User: The target is the transcription antitermination protein NusB from Alphaproteobacteria: MSDPSQEAASDRRARLRRSARLSAVQALYQMETSGSGAKAVVKEFRDHRFGYEDEPGDYVETDEDFFENLVTGIVSIQADVDKRISGVLKEGWKLSRLDATVRAILRAGGYELIARKDVPPAVVINEYVDVAHAFFEGTEPGFVNATLDALAKQVRDA

The starting binder is a nanobody: EVQLQASGGGFVQPGGSLRLSCAASGYTFSLIAMGWFRQAPGKEREFVSAILLIGRGKTYYADSVKGRFTISRDNSKNTVYLQMNSLRAEDTATYYCAPLFFGANGLRPSSFNYWGQGTQVTVSS

Predicted complex (target, then binder):
Amino acid sequence: MSDPSQEAASDRRARLRRSARLSAVQALYQMETSGSGAKAVVKEFRDHRFGYEDEPGDYVETDEDFFENLVTGIVSIQADVDKRISGVLKEGWKLSRLDATVRAILRAGGYELIARKDVPPAVVINEYVDVAHAFFEGTEPGFVNATLDALAKQVRDA
Amino acid sequence: EVQLQASGGGFVQPGGSLRLSCAASGYTFSLIAMGWFRQAPGKEREFVSAILLIGRGKTYYADSVKGRFTISRDNSKNTVYLQMNSLRAEDTATYYCAPLFFGANGLRPSSFNYWGQGTQVTVSS
Repeated sequence: MSDPSQEAASDRRARLRRSARLSAVQALYQMETSGSGAKAVVKEFRDHRFGYEDEPGDYVETDEDFFENLVTGIVSIQADVDKRISGVLKEGWKLSRLDATVRAILRAGGYELIARKDVPPAVVINEYVDVAHAFFEGTEPGFVNATLDALAKQVRDA
Repeated sequence: EVQLQASGGGFVQPGGSLRLSCAASGYTFSLIAMGWFRQAPGKEREFVSAILLIGRGKTYYADSVKGRFTISRDNSKNTVYLQMNSLRAEDTATYYCAPLFFGANGLRPSSFNYWGQGTQVTVSS
């Protein structure tokens, strides 16, 4: 028999990483719209968004270290991330004119494709398409998919 | 000081309609989402509806209210609304609003948990 506690821990780790990606996109959006720096936004999330629930056992958890790595990492190389995303957008499209939430998703996914080579590109793309589905019902998840796929071909060319 | 003001409750006959409002003030950060919860006497607080304040305003509904309730937003007023139609006796409760964010299992209230007094909705013949 497989060890149920090991399987639950693996599923929990994946769920916590997914939560961290969702949170990083929310943090990036908040930074852009509020002008807050990365350090302030990470602190706000740790203080007010993570680790609390209304009832016992309904604890909302995230991989907070992975979240902080994403936010600070994206900021540290944002110019390179933005340049590479812009390079794969269709003619006439500009990153600065996209919906701010779509831009945050592309920045986070682009960062992972560029800087987190330990994660397969298909996994990164699927995770950020899922993030797009959390925020949008329209064409945006398909646009995220196409854009990150094009970016992966440039930065993960194997 | 963070303030959440839910209003618009009242007394209504079955089949009737009410519109609730929730205004948030005192936050120093951009809110991502807001939601409605309700609590009847002797029962646990339950999720009713949510709307994203970002993006294109994706909405969420509890199964028990789908098709009858419509959530909407006015971001310029930092306010969300809940249009409640085809009201039933089981909709009787105190209605609360709260800021929400995405956690691992979907939208959740923040650790802030500042619910306020809520607004009473009573559906009775």

Where does it sit?

Model: On a mostly helical surface that includes target Gln26, Tyr29, His48, Arg49 and Phe135. Numbering runs sequentially along each chain, without an antibody scheme. Every structure and binding effect here is computed, not measured.

User: How does the F29G mutant rank against the start?

Model: Above it in predicted binding, so it becomes the baseline. In CDR1, Phe29 lies against target Gln30 and Glu44, whereas glycine only grazes Gln30 and Thr33. Lost packing doesn't explain a gain, but glycine may let the loop settle more comfortably.

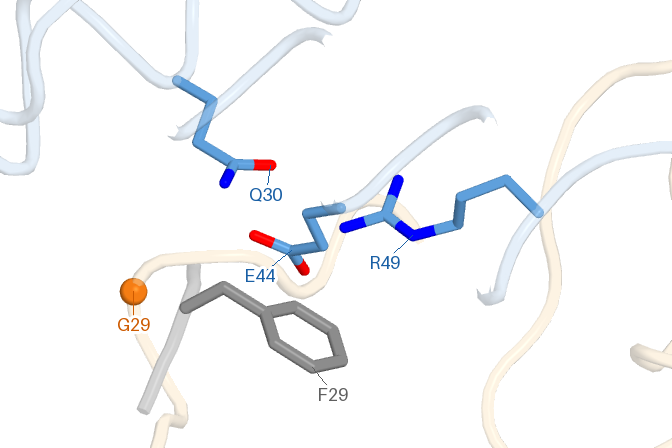
F29G, with the old side chain gray, the new residue orange, and target Gln30, Glu44 and Arg49 blue. Here and below, any dashes link polar atoms that lie close in one sampled model; some don't hold up in repeat predictions, and the text doesn't count them.

User: Is I54M a stronger binder than that baseline?

Model: Yes, it is predicted to be stronger, and the swap stays. This CDR2 residue keeps its contacts with target Tyr29 and Phe135 and adds Gln26 and Thr101. The longer, flexible methionine probably fills the space better than branched isoleucine.

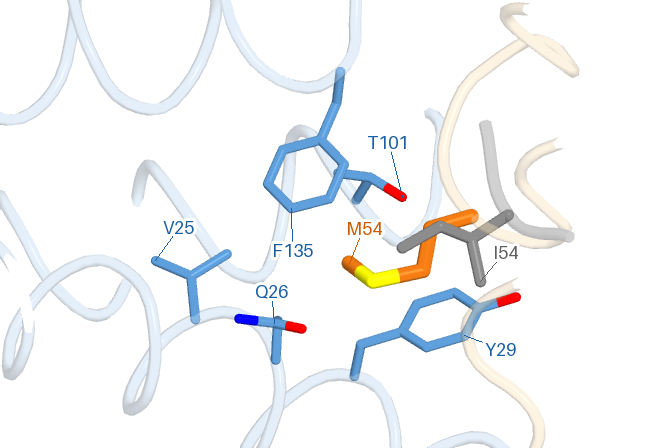
I54M among target Gln26, Tyr29, Thr101 and Phe135.

User: Should F102W keep, gain or lose binding?

Model: It is expected to lose binding. In CDR3, tryptophan still meets target Leu22, Ala134 and Phe135, but gives up phenylalanine's packing and backbone hydrogen bond with Gln26. The binder shifts, suggesting that the larger ring fits poorly.

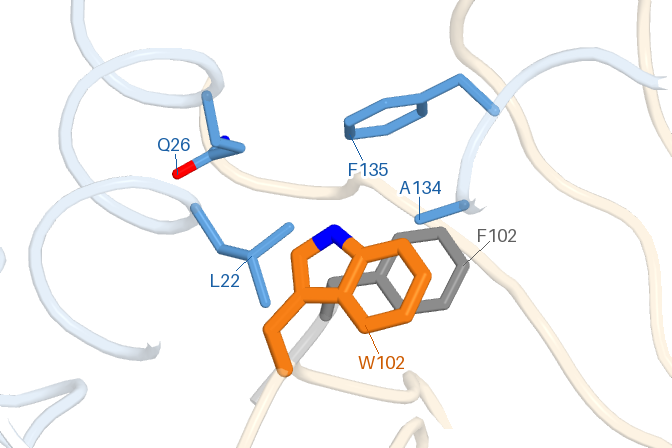
F102W with target Leu22, Gln26, Ala134 and Phe135.

User: Would A104V compromise the hold?

Model: Unlikely; the modelled hold stays about the same, and the baseline stands. Alanine in CDR3 skims target Ser19 and Val60, while valine rests against Ser19. Elsewhere, binder Phe101 gains packing and Gly29 loses a hydrogen bond, changes that may cancel.

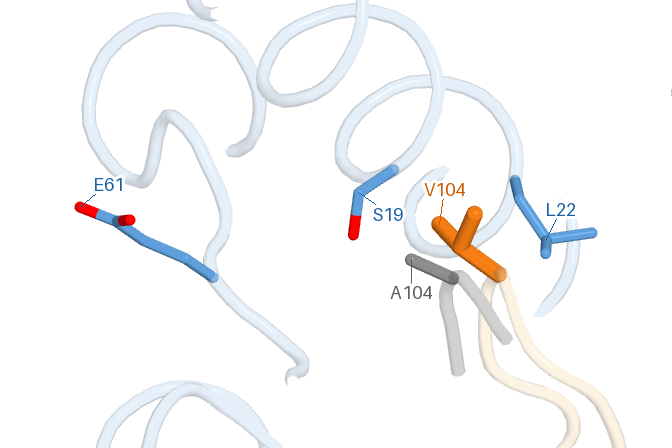
A104V near target Ser19, Leu22 and Glu61.

User: S111R: good idea or bad?

Model: Neither, really. Predicted binding holds steady, so serine stays. Both residues touch target Tyr52 from CDR3, but arginine loses the backbone hydrogen bond to His48. A new bond from binder Ser30 to target Arg49 may compensate.

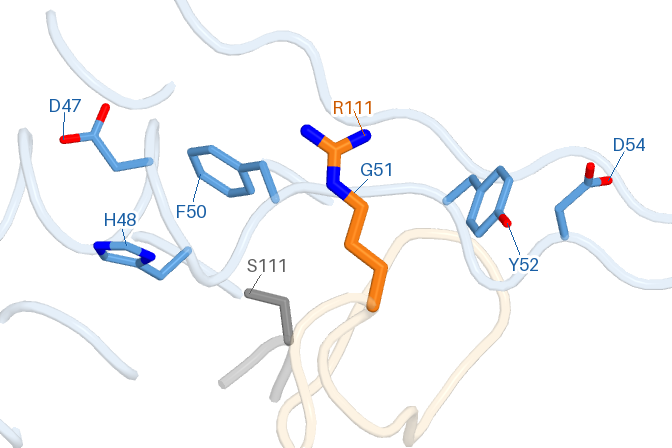
S111R beside target His48, Phe50 and Tyr52.

User: Where does R56S rank?

Model: Above the baseline in the predictions, and it is carried forward. Arginine in CDR2 forms a salt bridge with target Glu140. Serine gives that up and keeps the contact with Phe136, while both its backbone and side chain hydrogen-bond to the backbone of target Phe135. This close pairing seems worth more than the charge pair.

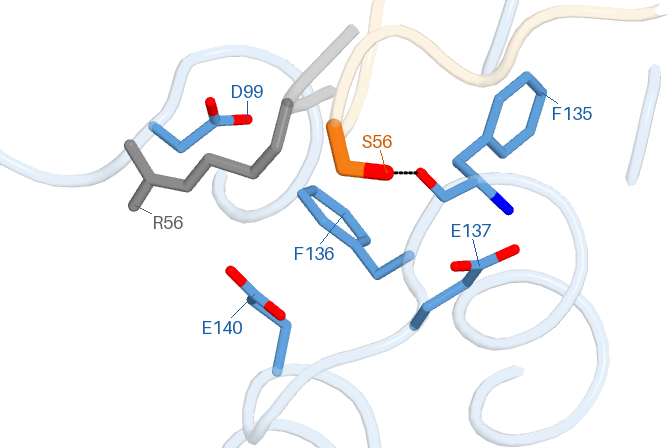
R56S with target Phe135, Phe136 and Glu140.

User: Does A104V make this new baseline stronger?

Model: No, it is predicted to be weaker. Valine again presses on target Ser19, which alanine only brushes. The contacts don't explain the drop, but a swap that is neutral in one design can evidently be costly in another.

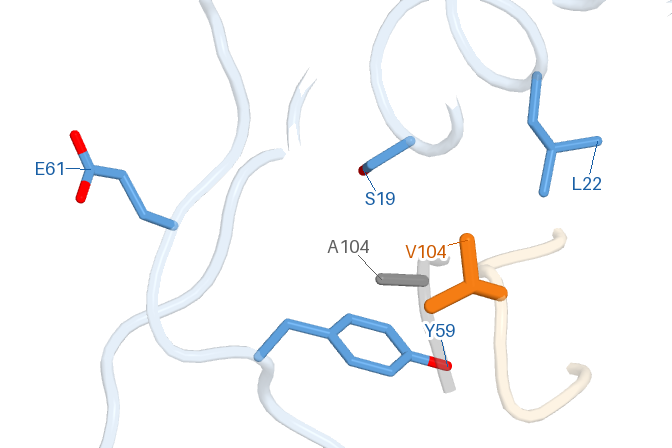
A104V near target Ser19, Leu22, Tyr59 and Glu61.

User: Is F102L expected to keep, gain or lose binding?

Model: It is expected to keep it, without displacing the baseline. Leucine loses target Ala134 but retains Leu22, Phe135 and the backbone hydrogen bond to Gln26. Given the tryptophan result, hydrophobic fit that preserves this bond seems to matter more than aromaticity.

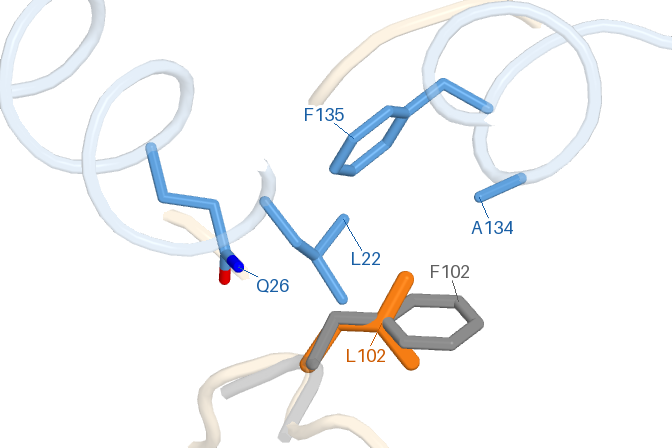
F102L with target Leu22, Gln26, Ala134 and Phe135.

User: Would G29L compromise the hold?

Model: Yes, the modelled hold weakens. Glycine lightly touches target Ser34, and leucine finds no lasting partner. Since phenylalanine also trails glycine, the loop may need flexibility or little bulk here.

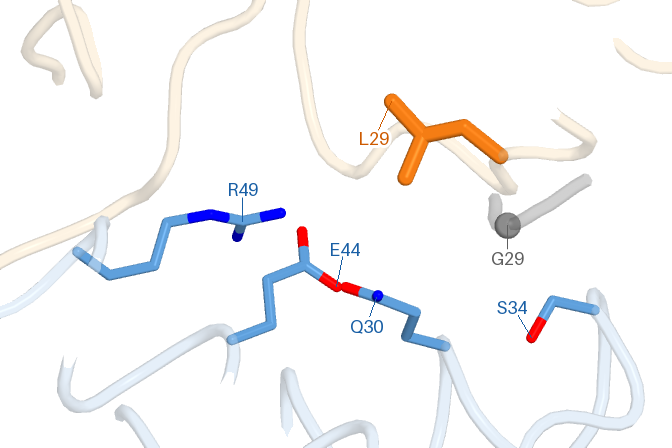
G29L near target Gln30, Ser34 and Glu44.

User: Is G55R a good or bad idea?

Model: Bad; predicted binding drops sharply. The backbone of this CDR2 glycine hydrogen-bonds to target Thr101, while arginine leans on Asp99 instead. Binder Leu53 and Ser56 also lose backbone bonds, and Met54 loses target Gln26. Arginine probably distorts the loop, outweighing a new salt bridge from binder Lys58 to target Glu137.

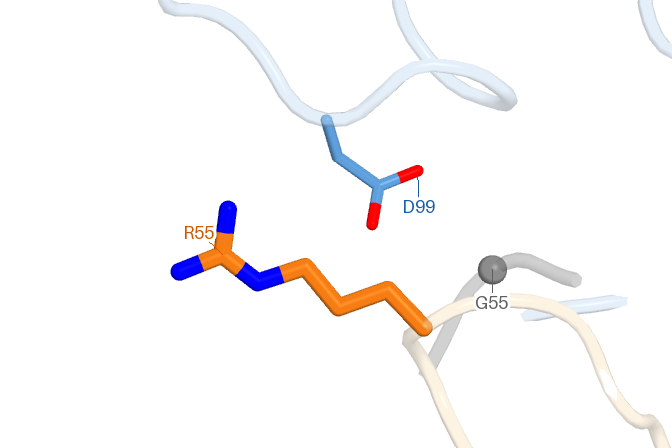
G55R by target Asp99, with the old binder laid onto the new pose.

User: How does the M54Q mutant rank?

Model: Far below the baseline in computed binding. Glutamine keeps target Tyr29 and Phe135, even hydrogen-bonding to Tyr29, but loses Gln26 and Thr101. Binder Leu53 and Gly55 lose their backbone bonds too. A polar amide seems ill suited to the space methionine fills.

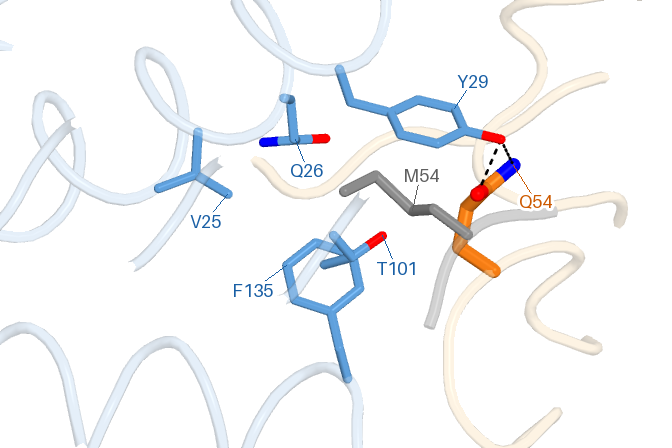
M54Q among target Gln26, Tyr29, Thr101 and Phe135.

User: Is a mutant with both Y27K and F101Y stronger?

Model: Yes, it is predicted to be stronger, and both swaps join the baseline. In CDR1, Tyr27 grazes target Gln30 and Glu44, and lysine merely grazes Ser36. In CDR3, Tyr101 keeps phenylalanine's packing against target Arg49 and adds a hydrogen bond to its backbone. That bond is plausibly useful, but neither swap is tested alone.

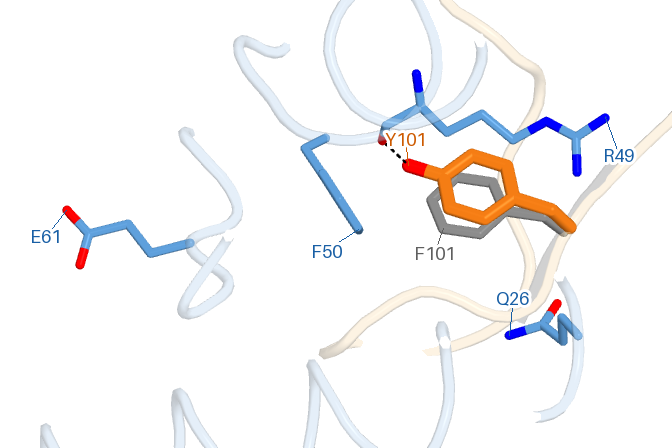
F101Y with target Gln26, Arg49 and Phe50.

User: Does M54S keep, gain or lose binding?

Model: It is expected to lose binding. Serine reaches target Tyr29 but not Gln26, Thr101 or Phe135, and binder Leu53 and Tyr101 lose hydrogen bonds. Taken with isoleucine and glutamine, this suggests the position needs both reach and hydrophobicity.

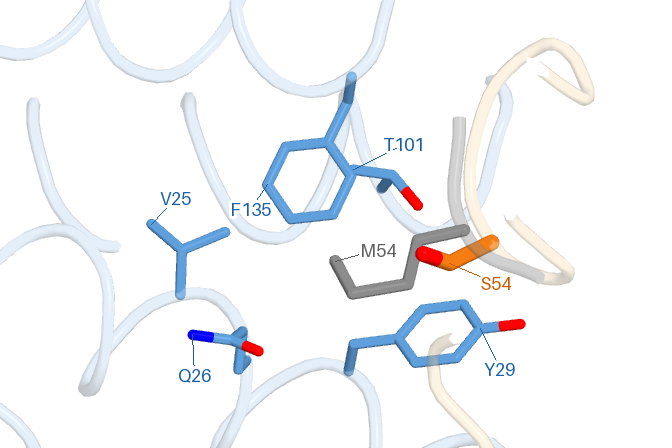
M54S among target Gln26, Tyr29, Thr101 and Phe135.

User: Would I32L with Y101P compromise the hold?

Model: Yes, severely, in the prediction. Leucine in CDR1 meets target Gln26 as isoleucine does. Proline still touches target Arg49 but loses the hydrogen bond, and binder Ser111 loses its bonds to target His48. Proline may reshape CDR3, though the effects of the two swaps can't be separated.

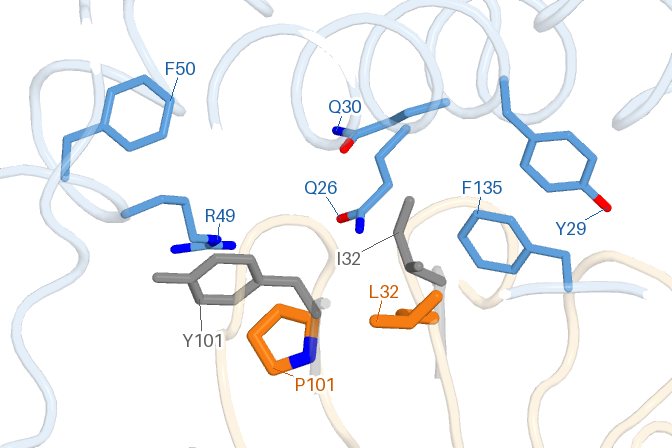
I32L and Y101P with target Gln26, Tyr29 and Arg49.

User: Y101T: good or bad for binding?

Model: Bad; predicted binding falls steeply. Threonine stays in contact with target Arg49 but loses the bond to its backbone. It probably cannot carry its hydroxyl as far as tyrosine does, or replace the broad ring.

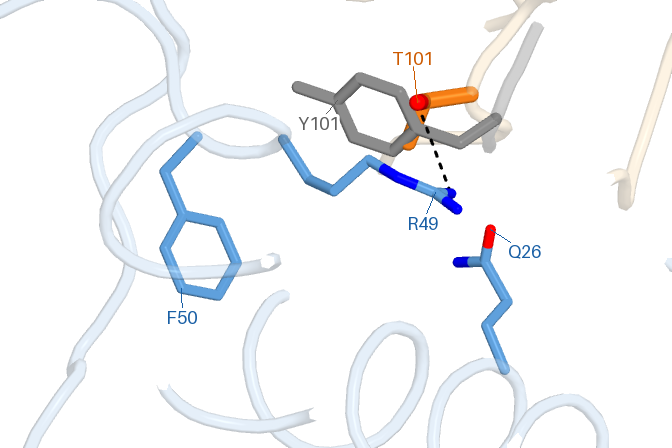
Y101T with target Gln26, Arg49 and Phe50.

User: Which design comes out best, and what does this target want?

Model: The best carries Y27K, F29G, I54M, R56S and F101Y. It is predicted to bind far better than the start, with a confidently modelled interface: EVQLQASGGGFVQPGGSLRLSCAASGKTGSLIAMGWFRQAPGKEREFVSAILLMGSGKTYYADSVKGRFTISRDNSKNTVYLQMNSLRAEDTATYYCAPLYFGANGLRPSSFNYWGQGTQVTVSS

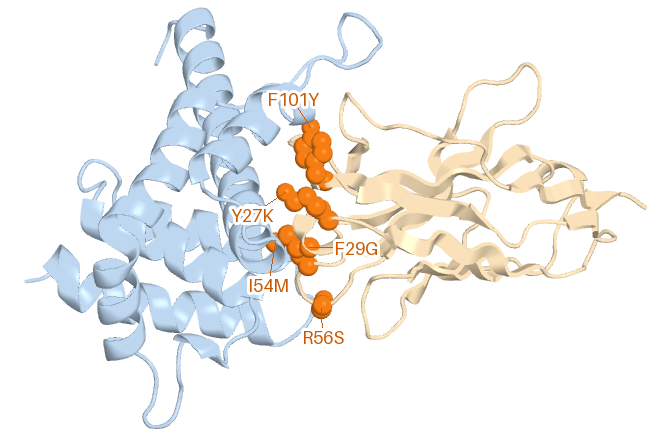
The final complex, with the target pale blue, the binder pale orange and the changed side chains as orange spheres.

In CDR2, the predictions favor a long, hydrophobic Met54 against target Tyr29 and Phe135, followed by small residues: Gly55 bonding to target Thr101, and Ser56 pairing with the backbone of Phe135.

In CDR3, they favor Tyr101 against target Arg49, and phenylalanine or leucine at 102 against target Leu22 and Phe135. Binder Ser111 bonds to target His48, though arginine is tolerated there. In CDR1, glycine fares best of the residues tried at 29.

They argue against bulk at binder positions 29 and 55, polar side chains at 54, threonine at 101, tryptophan at 102, valine at 104 and the I32L and Y101P pair. The largest predicted losses all come with broken hydrogen bonds involving backbone atoms, so those bonds appear worth protecting.